# A minibinder against a Pantoea fimbrial protein

The target is a fimbrial protein from an unclassified Pantoea, possibly a single domain of it: MFGYGISVKTVLALVVTFQFISLPIQAQTAETDITISGQLFYPQPCIFNVDPIHVDFGDNLLHNDIHGSRYEQPIDAQLDCSAAPVDSLKLRFTGIGASFDQDVLDTNHTDLGIELRAQGTKLPLNSWLPFVGVPPAMSAVPVKRVDSELKPGAFNAVATLEIDYQ

The starting design is a 69-residue minibinder: NAEEMAEEMLKNGVAPAFLNIESDDDDDDEDEDEEEREKRKRFAEYQAEHKEMRELYLRLLAELEEEEQ

Structure prediction before any mutation:
Amino acid sequence: MFGYGISVKTVLALVVTFQFISLPIQAQTAETDITISGQLFYPQPCIFNVDPIHVDFGDNLLHNDIHGSRYEQPIDAQLDCSAAPVDSLKLRFTGIGASFDQDVLDTNHTDLGIELRAQGTKLPLNSWLPFVGVPPAMSAVPVKRVDSELKPGAFNAVATLEIDYQ
Amino acid sequence: NAEEMAEEMLKNGVAPAFLNIESDDDDDDEDEDEEEREKRKRFAEYQAEHKEMRELYLRLLAELEEEEQ
């Protein structure tokens, strides 16, 4: 048994008295960091004259009448690519894919997705489509999982349309 | 995160546009199970993050355009 008169009270008193040493706060020479920074930016290839782009399917969607091109809506991006330094460009839609088809944009509604199209043809989500000069016409169409029965209700989704140089 | 994505788009010359896709609601879904409720909650969190990225991108773009003038 090693109880040679050192108690917790004795150790605590030493710690408390040591903390009573107040040193004057001396002004320290602060290192003044002068940061010179800059960023190199590529010019934007196109300007979107809308922000954000709204696609509204309205309130007349019959949930069990979704097939093919039914309810297709234009994506009016109002793109102006005339100031691009080159005319070889590419576009894609980015977002979260539906569980039933990763190439289709997910919605907050189970079994409902949004197929995004360029020139009337399915453009897989997160996939680049090259174009030259004039951007292709784009559209969105609701799609449902095969053999599903959609419940009524509002839905929404979000995506990003990206334009970049080839 | 949203800030890093917005900065990367500007640095690389990617021109993003932010799409909001929606329908109007004539009928609410009265019979919603737990899985559907959780999906809508997670999706709302994702949509808030997407909106934040848009706002950051627009702010950074405005700052860049001001510096070029």
């Amino acid at each position: 048994m090693f109880g040679y008169g050192i108690s917790v009270k004795t150790v605590l008193a030493l710690v408390v008295t040591f903390q009573f040493i107040s040193l004057p706060i001396q002004a320290q020479t602060a290192e003044t960091d002068i940061t010179i920074s800059g960023q190199l930016f590529y010019p934007q290839p196109c300007i979107f004259n809308v922000d954000p782009i709204h696609v509204d399917f309205g309130d007349n969607l019959l949930h069990n009448d979704i097939h093919g091109s039914r309810y297709e809506q234009p994506i009016d991006a109002q793109l102006d690519c005339s100031a691009a330094p080159v005319d070889s460009l590419k576009l894609r839609f980015t977002g979260i894919g539906a569980s039933f088809d990763q190439d289709v944009l997910d919605t907050n509604h189970t079994d409902l997705g949004i197929e995004l199209r360029a020139q009337g043809t399915k453009l897989p989500l997160n996939s680049w489509l090259p174009f030259v000069g004039v951007p292709p016409a784009m559209s969105a169409v609701p799609v449902k999982r095969v053999d599903s029965e959609l419940k009524p209700g509002a839905f929404n989704a979000v995506a990003t349309l990206e334009i970049d140089y080839q | 995160n949203a800030e890093e994505m917005a900065e990367e788009m500007l640095k690389n010359g990617v021109a993003p546009a932010f799409l909001n896709i929606e329908s109007d609601d004539d009928d609410d879904d009265e019979d919603e199970d737990e899985e559907e409720r959780e999906k809508r909650k997670r999706f709302a969190e994702y949509q808030a993050e997407h909106k934040e990225m848009r706002e950051l991108y627009l702010r950074l773009l405005a700052e860049l355009e001001e510096e070029e003038q």

Binder residues 15–23 form a strand that hydrogen-bonds to target I53–F57 on one side and F155–I163 on the other, with binder L19 and I21 packed among hydrophobic side chains. The binder's first helix meets target F41. After the strand, an acidic loop leads into a long second helix, which runs past target D106–N108, V158 and T160.

All the structures and binding effects here come from computation rather than experiment. Each candidate is compared with the reference, the best design up to that point, and every replacement is in the binder.

## The acidic loop and the second helix

With D25->N, predicted binding is essentially unchanged. D25 packs against target A154, whereas asparagine makes a backbone hydrogen bond to it and leans on target D59. Removing a charge beside that aspartate might seem helpful, but the contacts appear merely to rearrange, and D25 stays.

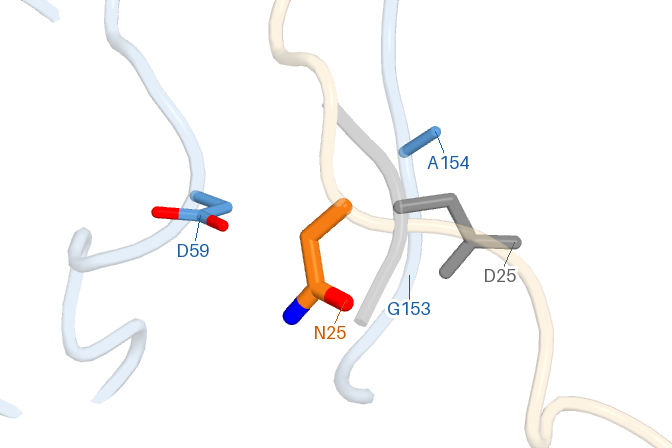
D25->N near target D59, G153 and A154, with the old side chain in gray, the new one in orange and target residues in blue. These views use one predicted model apiece and draw its polar contacts as dashes; a bond that most other predictions lack is treated as absent in the text.

M53->F improves predicted binding and becomes the reference. The methionine only grazes target T160, and phenylalanine has no persistent target contact, so direct packing does not explain the gain. Elsewhere, binder M9 and A15 pick up target E162 and Q44, while binder Q47 loses its hydrogen bond to target N156. The ring may act indirectly, by changing how the helix settles.

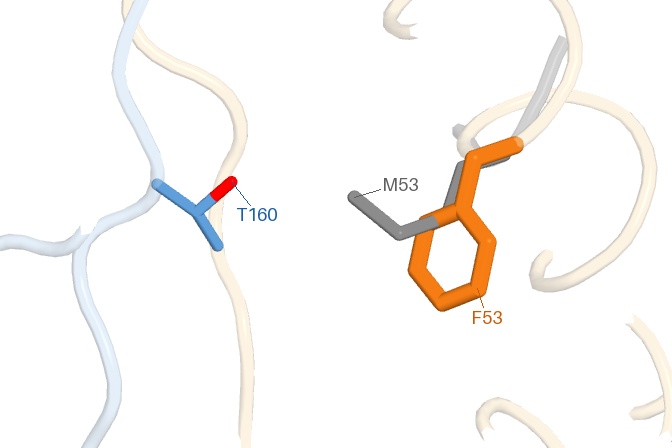
M53->F beside target T160.

The modelled interaction gets much weaker with V14->K + K39->L, and neither is kept. V14, just before the strand, packs on target E162 and D164; lysine keeps only D164 and brings its charge close to target R92. In the second helix, leucine still touches target N108 and H109 but forfeits K39's salt bridge to D106 and hydrogen bond to the T107 backbone. Either repulsion or lost polar pairing could be responsible.

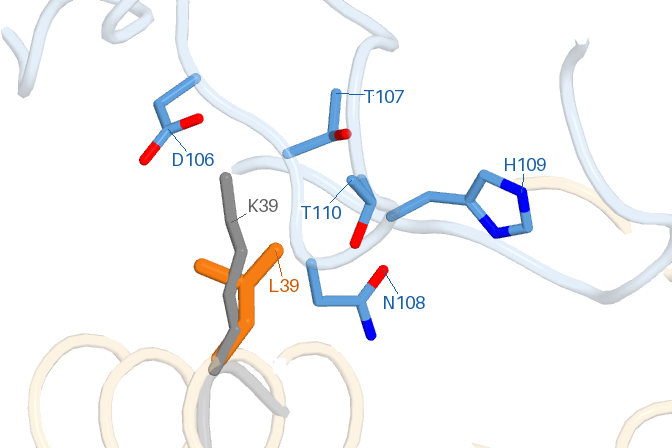
K39->L against target D106–T110.

F43->I gives stronger predicted binding and is carried forward. Both side chains pack on target T107 and N108, but isoleucine trades D106 and A157 for N156 and V158. Binder F18 also gains contacts with target P52 and V158. A compact, branched hydrophobe probably fits between this target loop and strand better than a broad ring does.

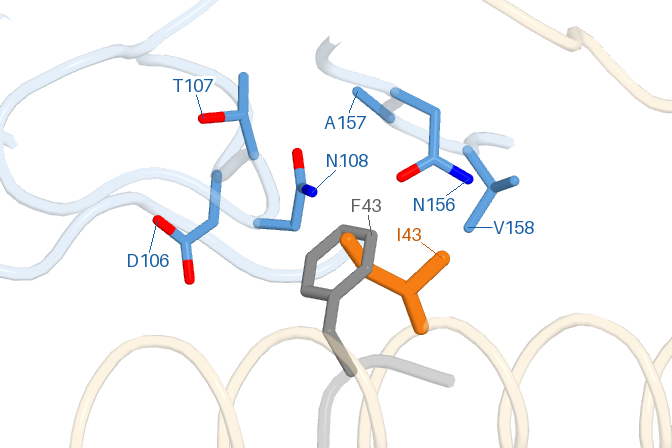
F43->I between target D106–N108 and N156–V158.

Predicted binding is reduced by E22->Q + I43->Q, so the reference stands. Q22 retains the backbone bonds to target V55 and F57 but no longer packs on N156. Q43 hydrogen-bonds to the target's N156 backbone and keeps N108 and V158, while losing T107. That bond may be poor compensation for burying a polar amide, although the two effects are not separated here.

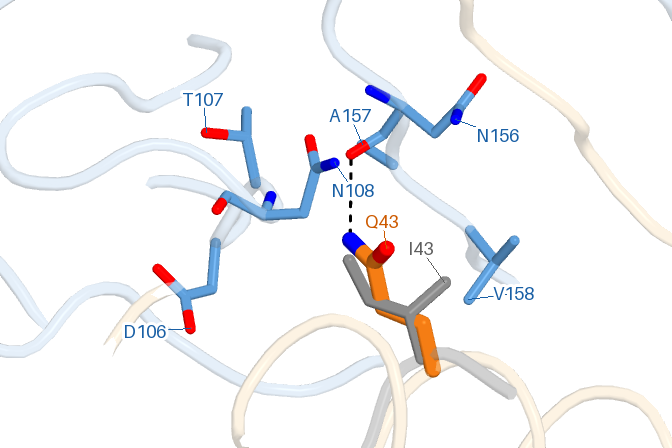
I43->Q between target D106–N108 and N156–V158.

## The strand and its flanking contacts

E22->N leaves predicted binding about where it was and is not adopted. Asparagine likewise keeps the backbone bonds to target V55 and F57 and gives up N156. That side-chain contact seems dispensable, which points toward I43->Q as the likelier liability in the previous pair.

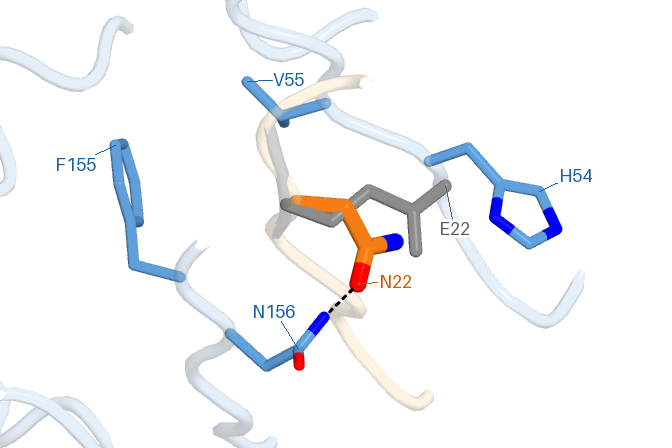
E22->N near target H54, V55, F155 and N156.

For A15->N, predicted binding is far weaker, and alanine remains. At the start of the strand, A15 packs on target P45 and pairs with the I163 backbone. Asparagine preserves the pairing, swaps P45 for Q44 and F48, and hydrogen-bonds to the target's C46 backbone, but binder A17 loses target D51 and I53. I suspect the amide is costly to bury here and nudges the strand out of place.

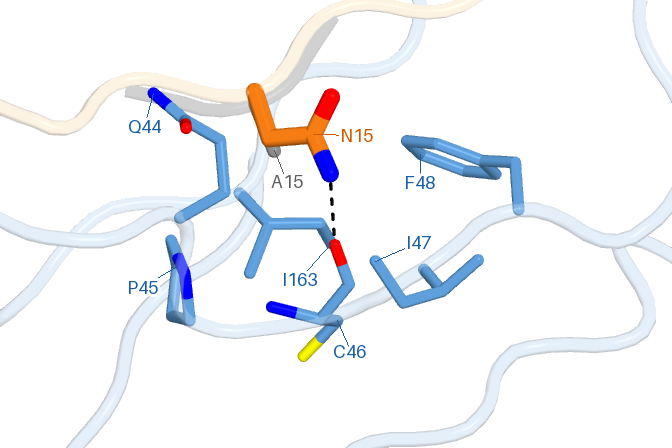
A15->N among target Q44–F48 and I163.

D33->E + Y57->A sharply reduces predicted binding and is dropped. In the acidic loop, D33 hardly reaches target T110 and K151, while the longer glutamate forms a salt bridge with K151. In the second helix, alanine loses Y57's hydrogen bond to target Q44 and has no lasting target contact. Removing the tyrosine is the more plausible cause, though it is not tested alone.

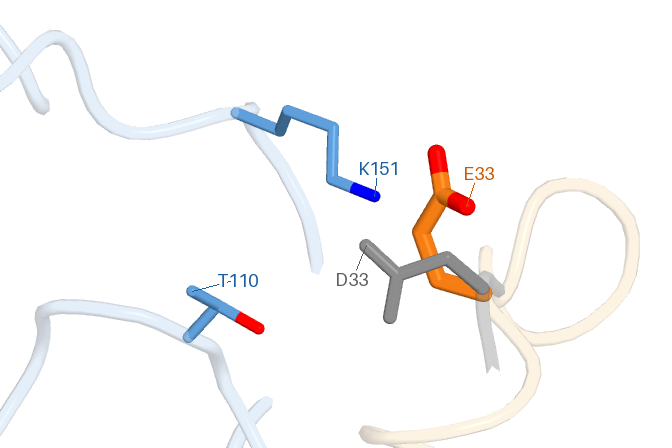
D33->E near target T110 and K151.

## The second helix beside target N108

R40->E weakens the modelled interaction. Arginine just brushes target N108, whereas glutamate packs on it and makes a hydrogen bond; binder A17 also loses target D51. The new bond does not pay off, perhaps because another negative charge is unwelcome so near the binder's acidic loop.

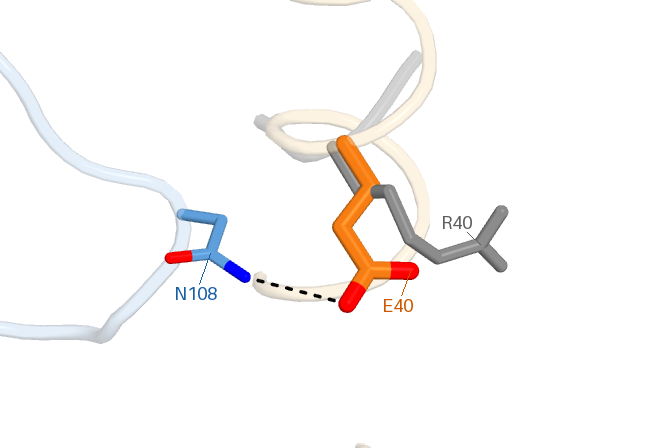
R40->E beside target N108.

Predicted binding is also weaker with R40->L, so R40 stays. Leucine packs on target N108 and N156, while binder I43 loses target T107. Since an acidic and a neutral side chain both add contacts yet fare worse, arginine may matter through its positive charge or its role within the binder.

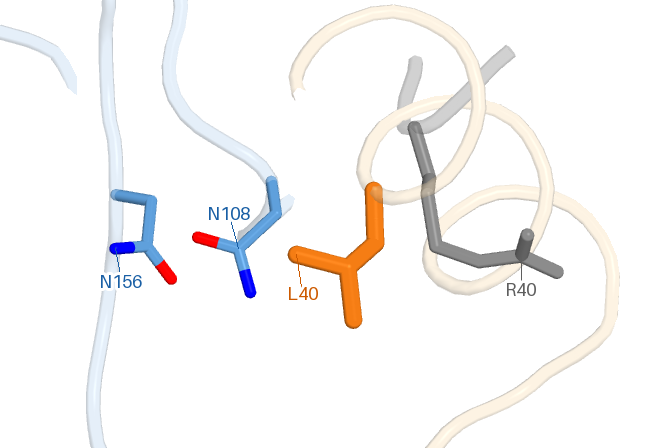
R40->L beside target N108 and N156.

## Around the first helix and the start of the strand

K11->R makes no appreciable difference to predicted binding, and lysine is retained. Each packs on target F41 and makes a backbone hydrogen bond with Y42. Either long, basic side chain can apparently lie against the ring.

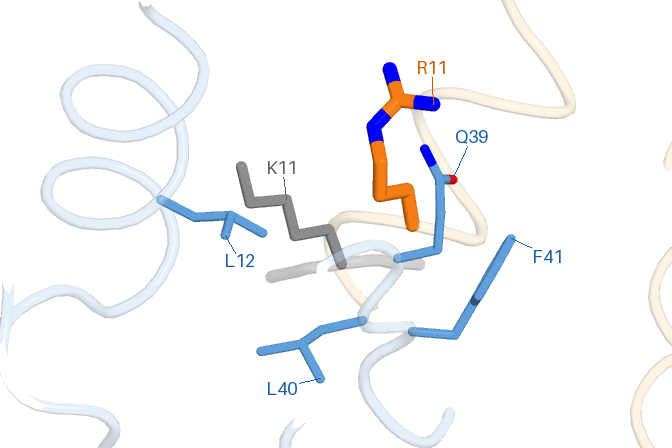
K11->R near target L12 and Q39–F41.

With A15->V + E67->H, the modelled interaction gets stronger, and both enter the reference. Valine keeps target P45 and the I163 backbone bond while adding packing on Q44 and F48. Near the binder's C terminus, E67 scarcely touches target S37, and histidine makes no stable contact. Valine suits a strand and reaches the same new neighbours as asparagine without burying an amide, so it is the likelier contributor, but its effect is not isolated.

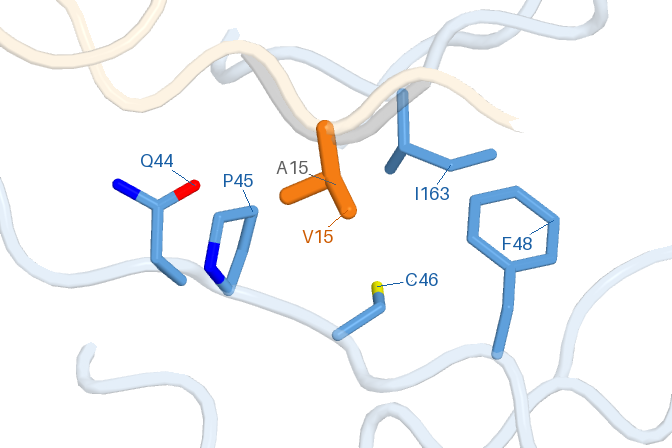
A15->V among target Q44, P45, C46, F48 and I163.

K11->R + H50->L reduces predicted binding, and neither is carried forward. R11 keeps its backbone bond to target Y42 but this time loses F41. In the second helix, H50 packs on and hydrogen-bonds to target T160, whereas leucine only skims V158–T160. The salt bridge from binder R42 to target D106 also disappears. As K11->R alone was neutral on the earlier reference, losing the histidine is the more probable cause.

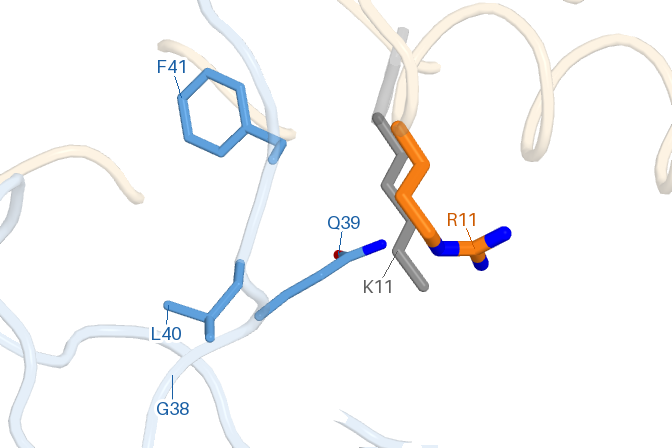
K11->R near target G38–F41.

A17->S gives weaker predicted binding and is set aside. Both residues pack on target F48 and pair with the L161 backbone, and the only loss is binder E22's contact with target N156. The contacts explain little, but a hydroxyl with no partner would be unfavorable in this hydrophobic spot.

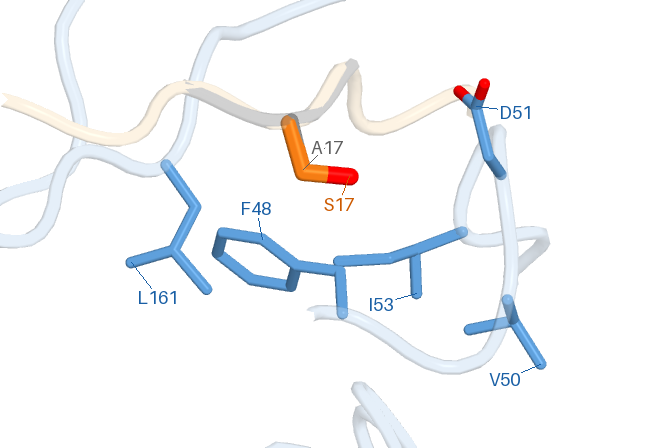
A17->S among target F48, V50, D51, I53 and L161.

The modelled interaction becomes much weaker with L10->W, so leucine stays. L10 lies lightly against target F41, Y42 and Q44, and tryptophan packs on F41. That contact does not account for the drop; the bulky indole may disturb the seating of the first helix.

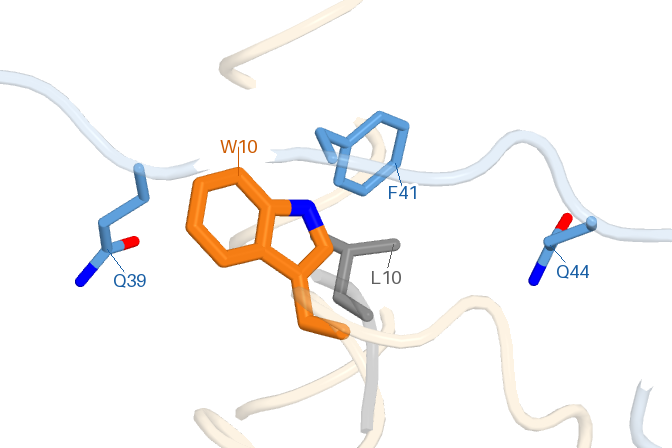
L10->W near target Q39, F41 and Q44.

After M9->R, predicted binding is reduced, and the reference holds. Methionine makes only glancing contact with target E162. Arginine forms a salt bridge with it but also approaches target R92, and the repulsion may outweigh the pairing. This echoes the lysine at binder position 14.

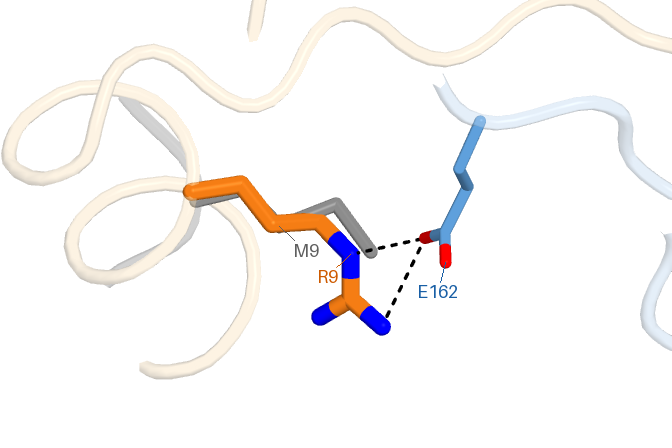
M9->R beside target E162.

## What this target wants

The best design carries A15->V + F43->I + M53->F + E67->H, and its predicted binding is far stronger than the starting design's, with a confidently modelled interface.

Its sequence is: NAEEMAEEMLKNGVVPAFLNIESDDDDDDEDEDEEEREKRKRIAEYQAEHKEFRELYLRLLAELEEHEQ

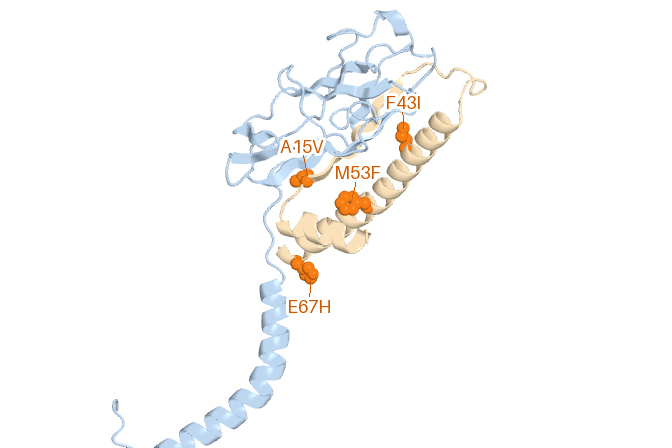
The final complex, with the target in pale blue, the binder in pale orange and side chains that differ from the start as orange spheres.

The predictions favor a binder strand paired on both edges, with nonpolar side chains facing inward: valine at 15 and alanine at 17 against target F48, L19 against target I53, I75 and F93, and I21 against target V55, F57 and I114. L19 and I21 are never varied, so their importance is inferred from contacts. Binder position 22 appears to work mainly through its backbone.

Along the second helix, the predictions favor a compact hydrophobe at 43, arginine at 40 and phenylalanine at 53, although the last two make little direct contact. Paired replacements suggest keeping binder K39 for target D106, H50 for target T160 and Y57 for target Q44. In the first helix, lysine or arginine at 11 can cover target F41.

The changes to avoid, on these predictions, are polar side chains at binder 15, 17 and probably 43, a bulky ring at 10, and positive charge near target R92. An extra hydrogen bond or salt bridge is not enough on its own: several candidates gain one and still have weaker predicted binding.